# Side-chain replacements in a minibinder against a CdvA-like protein

The target was the CdvA-like coiled-coil domain-containing protein from the TACK group.

Target sequence: MMSEFTVAEFVRYVSKQVRDPYGRLVGKIAAFISDALSNVKTVVLEHGDGEFNSYSMDYISIENDIVKVLSALKVEASKVAGELALAWKKSLALEELLEKKEITSEIYEHFQSQFNTTLKELKDRASEILDKIKGRIAELESQIKVLQLATTSAKISYRIGEIDESYFNSIMNMIQTGMNRITSEKKDLEASANELEKLLTSPPELPKAGEAEEEAEDLGALVVHVKD

Starting minibinder: SSAKNYSKSELEQANWEAQDLVEAFYAAQIEYKENPELKEEFLAQLKELVEQLDEALAILSQTTDEDLKKQLAYHEKLNGQFKEFVAELEAQ

This is the structural model for those sequences.
């Protein structure tokens, strides 16, 4: 997803609260940085503690005046998954053209070298993103364990009268809200990880090439519309 | 008035606002316990929080998403408890 805003369009969101996709409050929009044509490229968030971070506009979503900062891991996973799937499909189509003798070995070698280099780079990036996703999932699992221990501790303290109902309810509600958000993020990341793992081990299927010979003269047009 | 269709984003926002309002209610309840001489000020605050929670839950009630329905039920239960607390506090 891409957000495109001029300074004039964006300024009304200054001071608006920003949440992640799971409802965590990330901060407020403090400022922005625009290019020479007044296109907003970077949003500066204040996190409620006086700390500031900048975010590319590519990771900012605004819908119905609701501002969110997207998950960088999900965005990058989706991007590399699309690129890898496309590169795989092109590589398989190239092999089929050679097998059916629709291209020469010299033409095949030209494209094969380029596609193999791209595939290696995309596989390396996909693996790096997958490792980061697994690391984030481990962090979330650690938080779940801490919250489970905290739940037990709070219940014990409440049963013996060490804390009263007001503090108990506040603690339990904070834990419940946090658990909902943690499990939602973990579920999303597990889906992203599964998709990347499938692409790293099992290239997508290639359509049948029943009319490839009739379209050989339009190879340039076919190459041009790959991303449509 | 006419029925309003809320987007997925608007329903999600209403749910997150409900979560924030519940946290604010508990925080205000604790602050009242620590400052009982300010009862009327906290009573006014608690009543406003319940009204805002009512509004958020009215929006959220339009959800068809199973996970949001569970959170709606949870927050409705808590809102009922909050209304009871406010009523008890008013009666003192």
């Amino acid at each position: 997803m891409m957000s495109e805003f001029t300074v004039a369009e964006f300024v009304r969101y200054v001071s608006k609260q920003v949440r992640d996709p799971y409802g965590r409050l990330v901060g407020k929009i403090a400022a922005f940085i625009s290019d020479a044509l007044s296109n907003v490229k970077t949003v500066v968030l204040e996190h409620g503690d006086g700390e500031f971070n900048s975010y590319s506009m590519d990771y900012i979503s605004i819908e119905n005046d609701i501002v969110k900062v997207l998950s960088a891991l999900k965005v990058e996973a989706s991007k590399v998954a699309g690129e890898l799937a496309l590169a795989w499909k092109k590589s398989l189509a190239l092999e089929e053209l050679l097998e059916k003798k629709e291209i020469t070995s010299e033409i095949y070698e030209h494209f094969q070298s380029q596609f193999n280099t791209t595939l290696k780079e995309l596989k390396d990036r996909a693996s790096e993103i997958l490792d980061k996703i697994k690391g984030r999932i481990a962090e979330l699992e650690s938080q779940i364990k801490v919250l489970q221990l905290a739940t037990t501790s709070a219940k014990i303290s409440y049963r013996i009268g060490e804390i009263d109902e007001s503090y108990f309810n506040s603690i339990m509600n904070m834990i419940q809200t946090g658990m909902n958000r943690i499990t939602s993020e973990k579920k999303d990341l597990e889906a992203s990880a599964n998709e990347l793992e499938k692409l790293l081990t099992s290239p997508p299927e290639l359509p049948k090439a029943g009319e490839a010979e009739e379209e050989a003269e339009d190879l340039g047009a076919l190459v041009v519309h790959v991303k449509d | 008035s006419s029925a309003k269709n809320y987007s997925k984003s608007e329903l999600e926002q209403a749910n997150w606002e409900a979560q924030d309002l519940v946290e604010a209610f508990y925080a205000a309840q604790i602050e009242y316990k620590e400052n009982p001489e300010l009862k009327e000020e906290f009573l006014a605050q608690l009543k406003e929080l319940v009204e805002q929670l009512d509004e958020a839950l009215a929006i959220l009630s339009q959800t068809t998403d199973e996970d949001l329905k569970k959170q709606l039920a949870y927050h409705e239960k808590l809102n009922g408890q909050f209304k009871e607390f406010v009523a008890e506090l008013e009666a003192q």

All structures and binding effects were predicted computationally rather than measured.

## Helix 1 against the target's helical face

Round 1 changed binder glutamate 12 to proline, tyrosine 26 to glutamine, lysine 33 to tyrosine and tyrosine 74 to isoleucine. Predicted affinity decreased sharply from the starting design, which remained the reference, meaning the best design so far. Originally, Glu12 and Lys33 formed salt bridges with target Lys68 and Asp164, Tyr26 lay against target Asn169, Ser170 and Asn173, and Tyr74 hydrogen-bonded to that same Asn173. The variant could not be placed reliably, and no single replacement could be blamed.

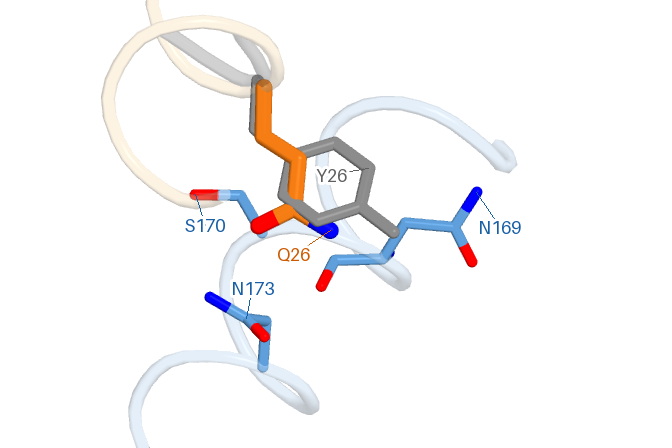
Tyrosine 26 to glutamine, overlaid on the earlier pose, with the old side chain gray, the new one orange and target Asn169, Ser170 and Asn173 blue. Throughout, dashed lines are the polar contacts of just the one model drawn; the text counts only contacts that most of the models share.

Round 2 combined glutamine 19 to tryptophan, tyrosine 26 to asparagine, glutamine 29 to tyrosine and lysine 33 to tyrosine. The variant was expected to be a much weaker binder and was dropped. In the reference, Gln19 rested on target Thr177 and hydrogen-bonded to Arg181, while Gln29 only grazed target Ser166. Altering several contacting side chains at once may have been too disruptive, but the new binding geometry was too uncertain to interpret.

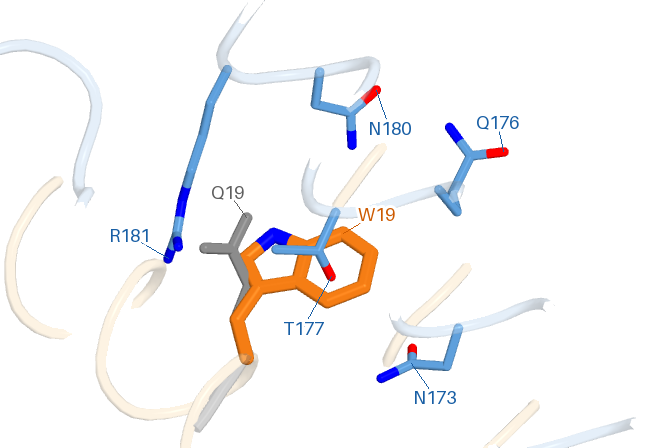
Glutamine 19 to tryptophan, overlaid on the earlier pose, with target Asn173, Gln176, Thr177, Asn180 and Arg181.

## The middle of helix 1 and the supporting helices

In round 3, tryptophan 16 to tyrosine left predicted binding essentially unchanged and was not kept. Both rings lay against target Arg19, Tyr22 and Gly23. Tyrosine gave up packing with target Pro21 and Lys68 but hydrogen-bonded to the Pro21 backbone, possibly an even trade.

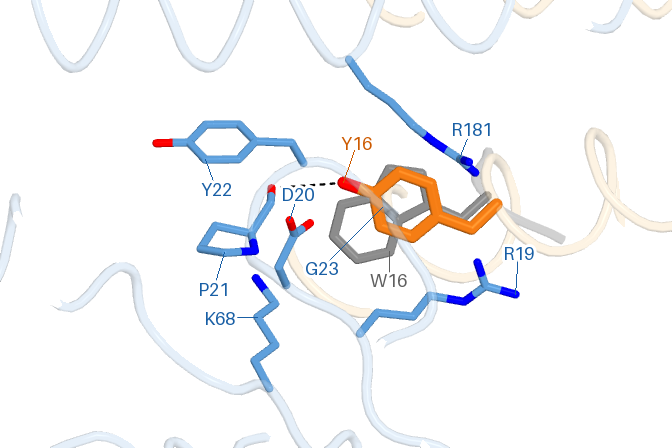
Tryptophan 16 to tyrosine, with target Arg19, Pro21, Tyr22, Gly23 and Lys68.

Round 4 changed valine 22 to isoleucine, glutamate 40 to proline, lysine 47 to leucine and glycine 80 to alanine. Predicted affinity hardly moved, and the reference stood. Either residue at position 22 only brushed target Asn173, and the other sites, in helices 2 and 3, made no lasting target contact. Binder Tyr74 lost its hydrogen bond to Asn173 without evident cost.

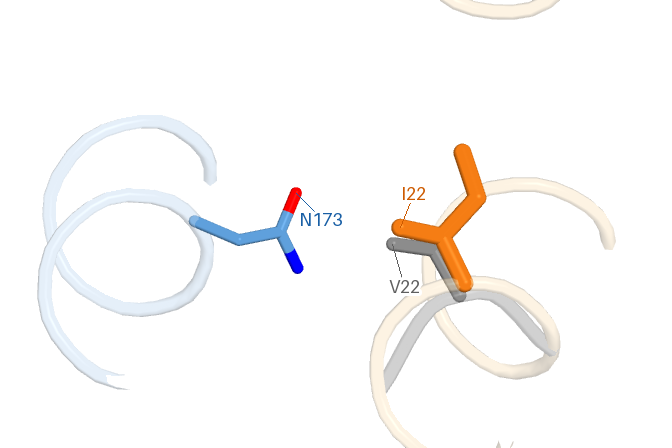
Valine 22 to isoleucine, beside target Asn173.

Round 5, glutamate 23 to proline, was predicted to bind about as well as the reference and was set aside. Packing against target Met174 dwindled, and binder Lys33 lost its salt bridge. Proline also tends to strain helices, so the contacts did not explain this tolerance.

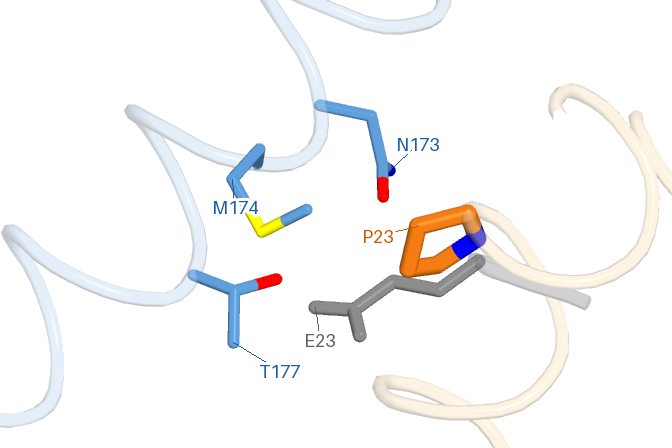
Glutamate 23 to proline, with target Asn173, Met174 and Thr177.

## The target's strands and the flanks of the site

Round 6 paired serine 9 to valine with tryptophan 16 to phenylalanine. Predicted binding was improved, and the pair entered the reference. Where Ser9 had only skimmed the target's strands, Val9 packed against their Glu63 and Ile66. Phe16 kept the aromatic contact with target Arg19, Tyr22 and Gly23 while losing packing with Pro21 and Lys68. Added nonpolar contact at Ile66 was a plausible source of the gain, although neither replacement was tested alone.

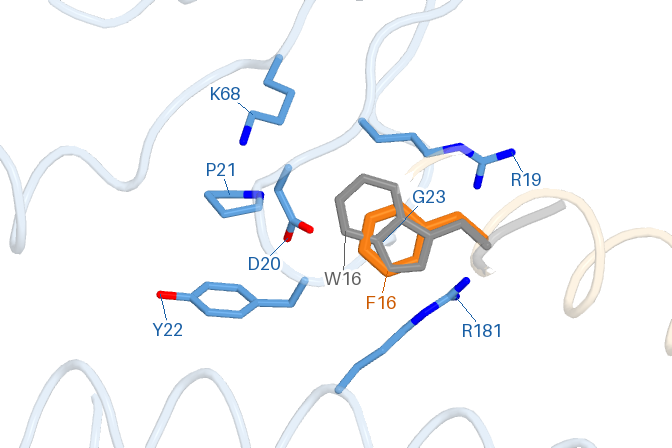
Tryptophan 16 to phenylalanine, with target Arg19, Pro21, Tyr22, Gly23 and Lys68.

In round 7, lysine 33 to asparagine made no appreciable difference to predicted affinity, so lysine stayed. A hydrogen bond to target Ser166 took the place of the salt bridge with Asp164, suggesting that this end of helix 1 accepted either polar interaction.

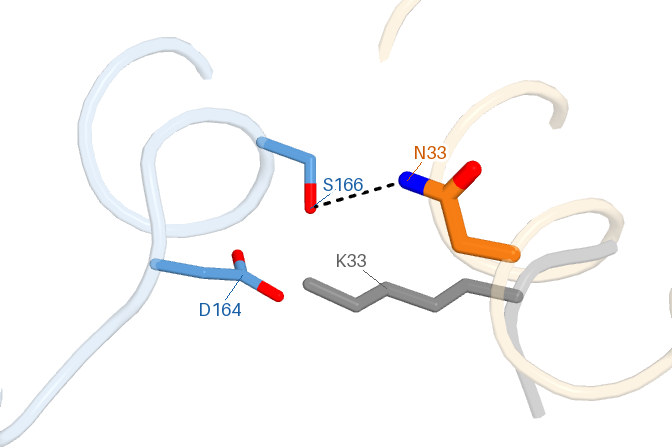
Lysine 33 to asparagine, with target Asp164 and Ser166.

Round 8 changed glutamate 10 to glutamine; predicted binding was similar, and the reference was retained. Both side chains lay against target Asn64 and Ile66, so shape probably mattered more than charge. Elsewhere, binder Asp20 gained a salt bridge with target Arg181 and binder Glu23 settled against target Met174, without net benefit.

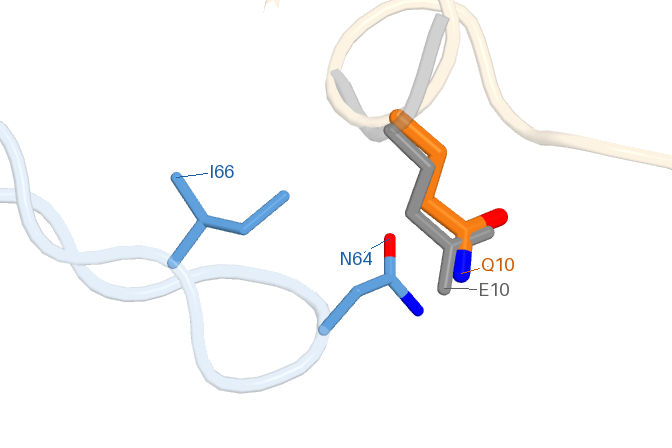
Glutamate 10 to glutamine, with target Asn64 and Ile66.

With tyrosine 26 to asparagine alone, the round 9 variant was predicted to bind more weakly and was discarded. The ring had spanned target Asn169, Ser170 and Asn173, whereas the shorter amide reached only Ser170. New contacts from binder Asp20, Val22 and Gln71 to target Arg181, Asn173 and Asn180, respectively, apparently could not compensate. Losing this ring may also have contributed in rounds 1 and 2.

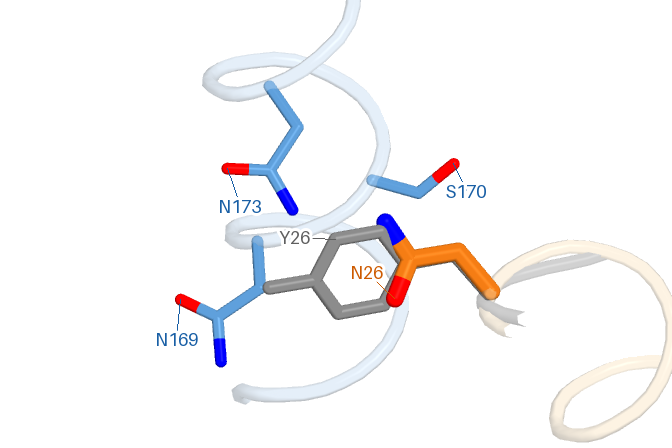
Tyrosine 26 to asparagine, with target Asn169, Ser170 and Asn173.

Round 10 changed valine 9 to tyrosine, and predicted affinity decreased, leaving valine in place. Tyrosine still packed against target Glu63 and Ile66, and added contact with Lys68 and a hydrogen bond to Ser61. These contacts did not explain the loss, though fitting a bulky ring among charged side chains may have carried a cost.

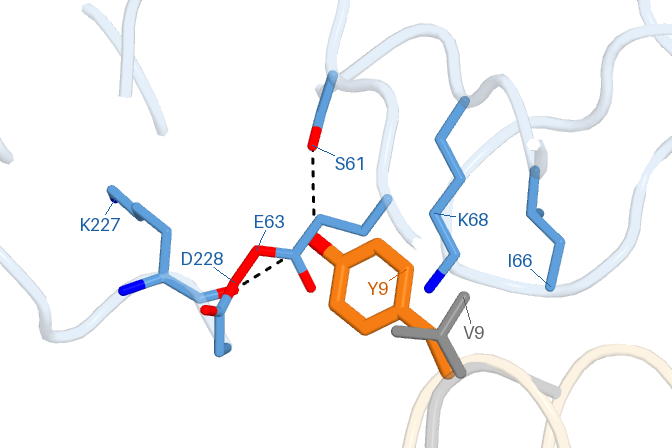
Valine 9 to tyrosine, with target Ser61, Glu63, Ile66 and Lys68.

## The target helix from Tyr167 to Arg181

In round 11, glutamate 23 to glutamine gave a design predicted to bind more tightly, which became the reference. Glu23 had made only marginal contact with target Asn173 and Thr177. Gln23 hydrogen-bonded to the target backbone at Ser170 and Met174 and to the side chains of Ser170 and Asn173, while packing against Met174. An amide can donate hydrogen bonds as well as accept them and is easier to bury than a carboxylate, which probably suited this uncharged patch. Binder Asp20 also gained a salt bridge with target Arg181, while binder Tyr74 lost its hydrogen bond.

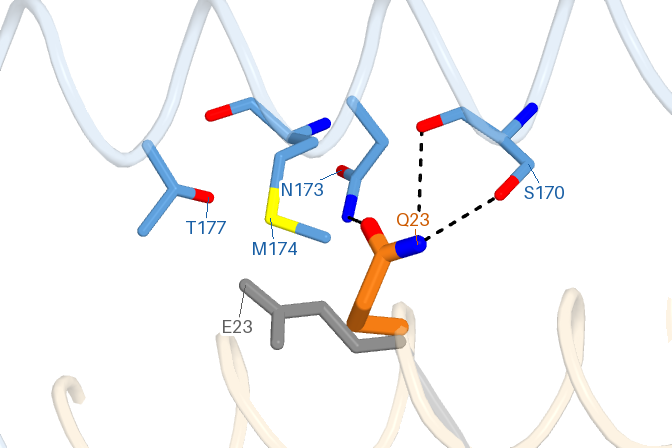
Glutamate 23 to glutamine, with target Ser170, Asn173, Met174 and Thr177.

Round 12, glutamate 34 to lysine, left predicted binding effectively unchanged and was not adopted. A hydrogen bond to target Tyr167 gave way to a glancing contact, implying that the bond contributed little.

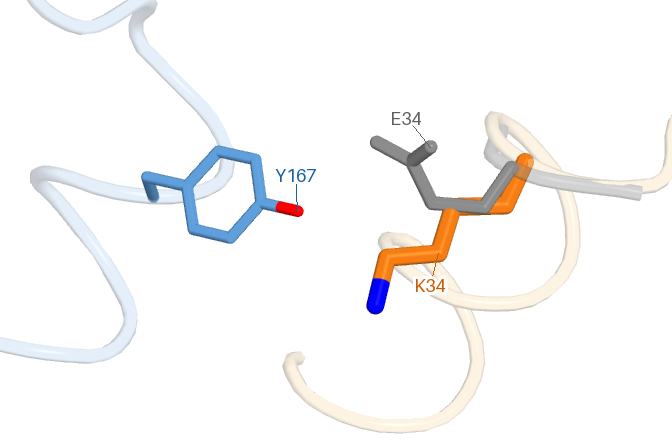
Glutamate 34 to lysine, beside target Tyr167.

Round 13 combined alanine 27 to glutamate, glutamate 34 to lysine, tyrosine 74 to lysine and lysine 77 to methionine. The result was expected to be a stronger binder, and all four were carried forward. Glu27 newly grazed target Ser170 and Met174, and Lys34 again gave up the bond to target Tyr167. Position 74 shifted its faint contact from target Asn173 to Gln176, and position 77 had no stable contact before or after. These contacts did not account for the gain. Since Lys34 alone had been neutral, the other replacements or the combination were presumably responsible.

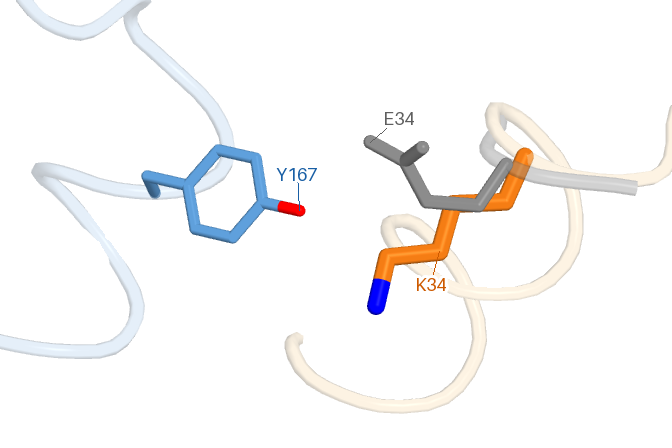
Glutamate 34 to lysine in the combined variant, beside target Tyr167.

Round 14 changed glutamine 19 to arginine and glutamine 23 to threonine. Predicted binding was greatly reduced, and both glutamines stayed. Binder Arg19 lost the packing with target Thr177 and put a positive charge near target Arg181, formerly a hydrogen-bond partner. Thr23 kept only a bond to target Asn173 from the glutamine's network. Both repulsion and lost hydrogen bonds probably mattered, but their shares could not be separated.

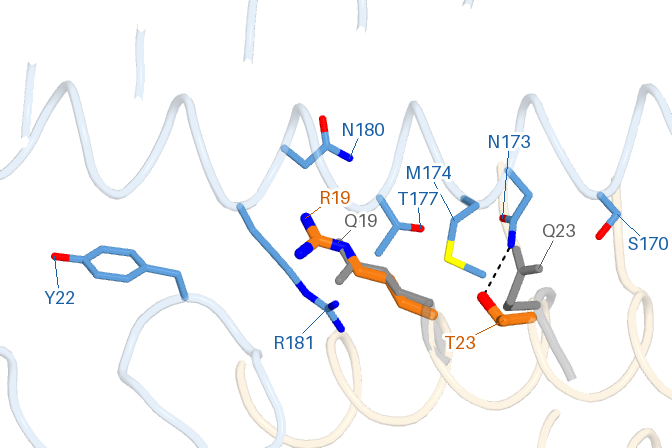
Glutamine 19 to arginine and glutamine 23 to threonine, with target Ser170, Asn173, Met174, Thr177 and Arg181.

## The strand surface at target Arg19 and Ile66

In round 15, glutamine 13 to glutamate left predicted affinity about level and was not retained. The side chain stayed against target Ile66 and added a salt bridge with target Arg19. The cost of stripping water from the charges may have offset their attraction.

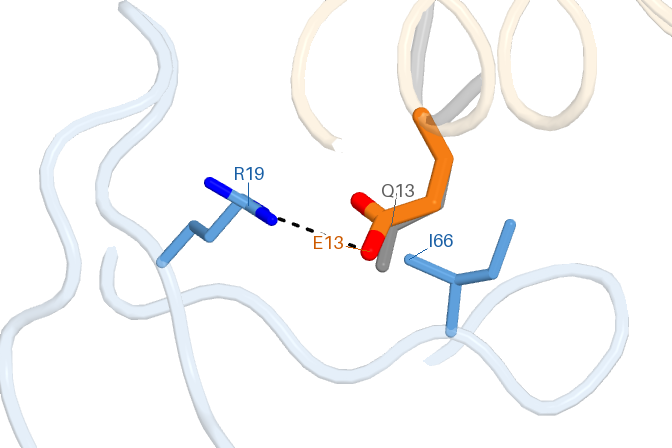
Glutamine 13 to glutamate, with target Arg19 and Ile66.

## The whole interface

The best design came from round 13 and was predicted to bind far better than the start, with a confidently modelled interface. Its new residues were Val9, Phe16, Gln23, Glu27, Lys34, Lys74 and Met77.

Final sequence: SSAKNYSKVELEQANFEAQDLVQAFYEAQIEYKKNPELKEEFLAQLKELVEQLDEALAILSQTTDEDLKKQLAKHEMLNGQFKEFVAELEAQ

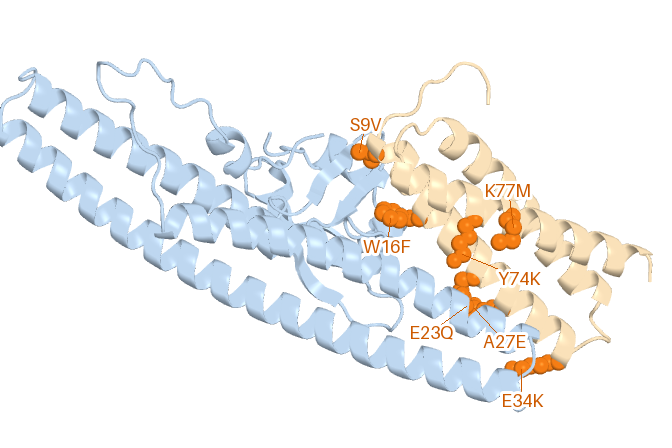
The final complex, with the target pale blue, the binder pale orange and side chains that differ from the start as orange spheres.

The predictions favored an interface carried by binder helix 1. The clearest preferences were a neutral amide at position 23, bonding to target Ser170, Asn173 and Met174, and a broad ring such as tyrosine at 26. Toward the target's strands and loop, they favored a compact nonpolar residue at 9 together with an aromatic ring at 16. Binder Gln19 and Asp20 offered polar and acidic partners to target Arg181, and binder Ile30 covered target Ser166 and Tyr167, although positions 20 and 30 were never varied. Binder positions 10, 13, 33 and 34 tolerated changes in charge. The predictions argued against a bulky ring at 9, a small amide at 26 and, at least in combination, a positive charge at 19 with a shortened side chain at 23.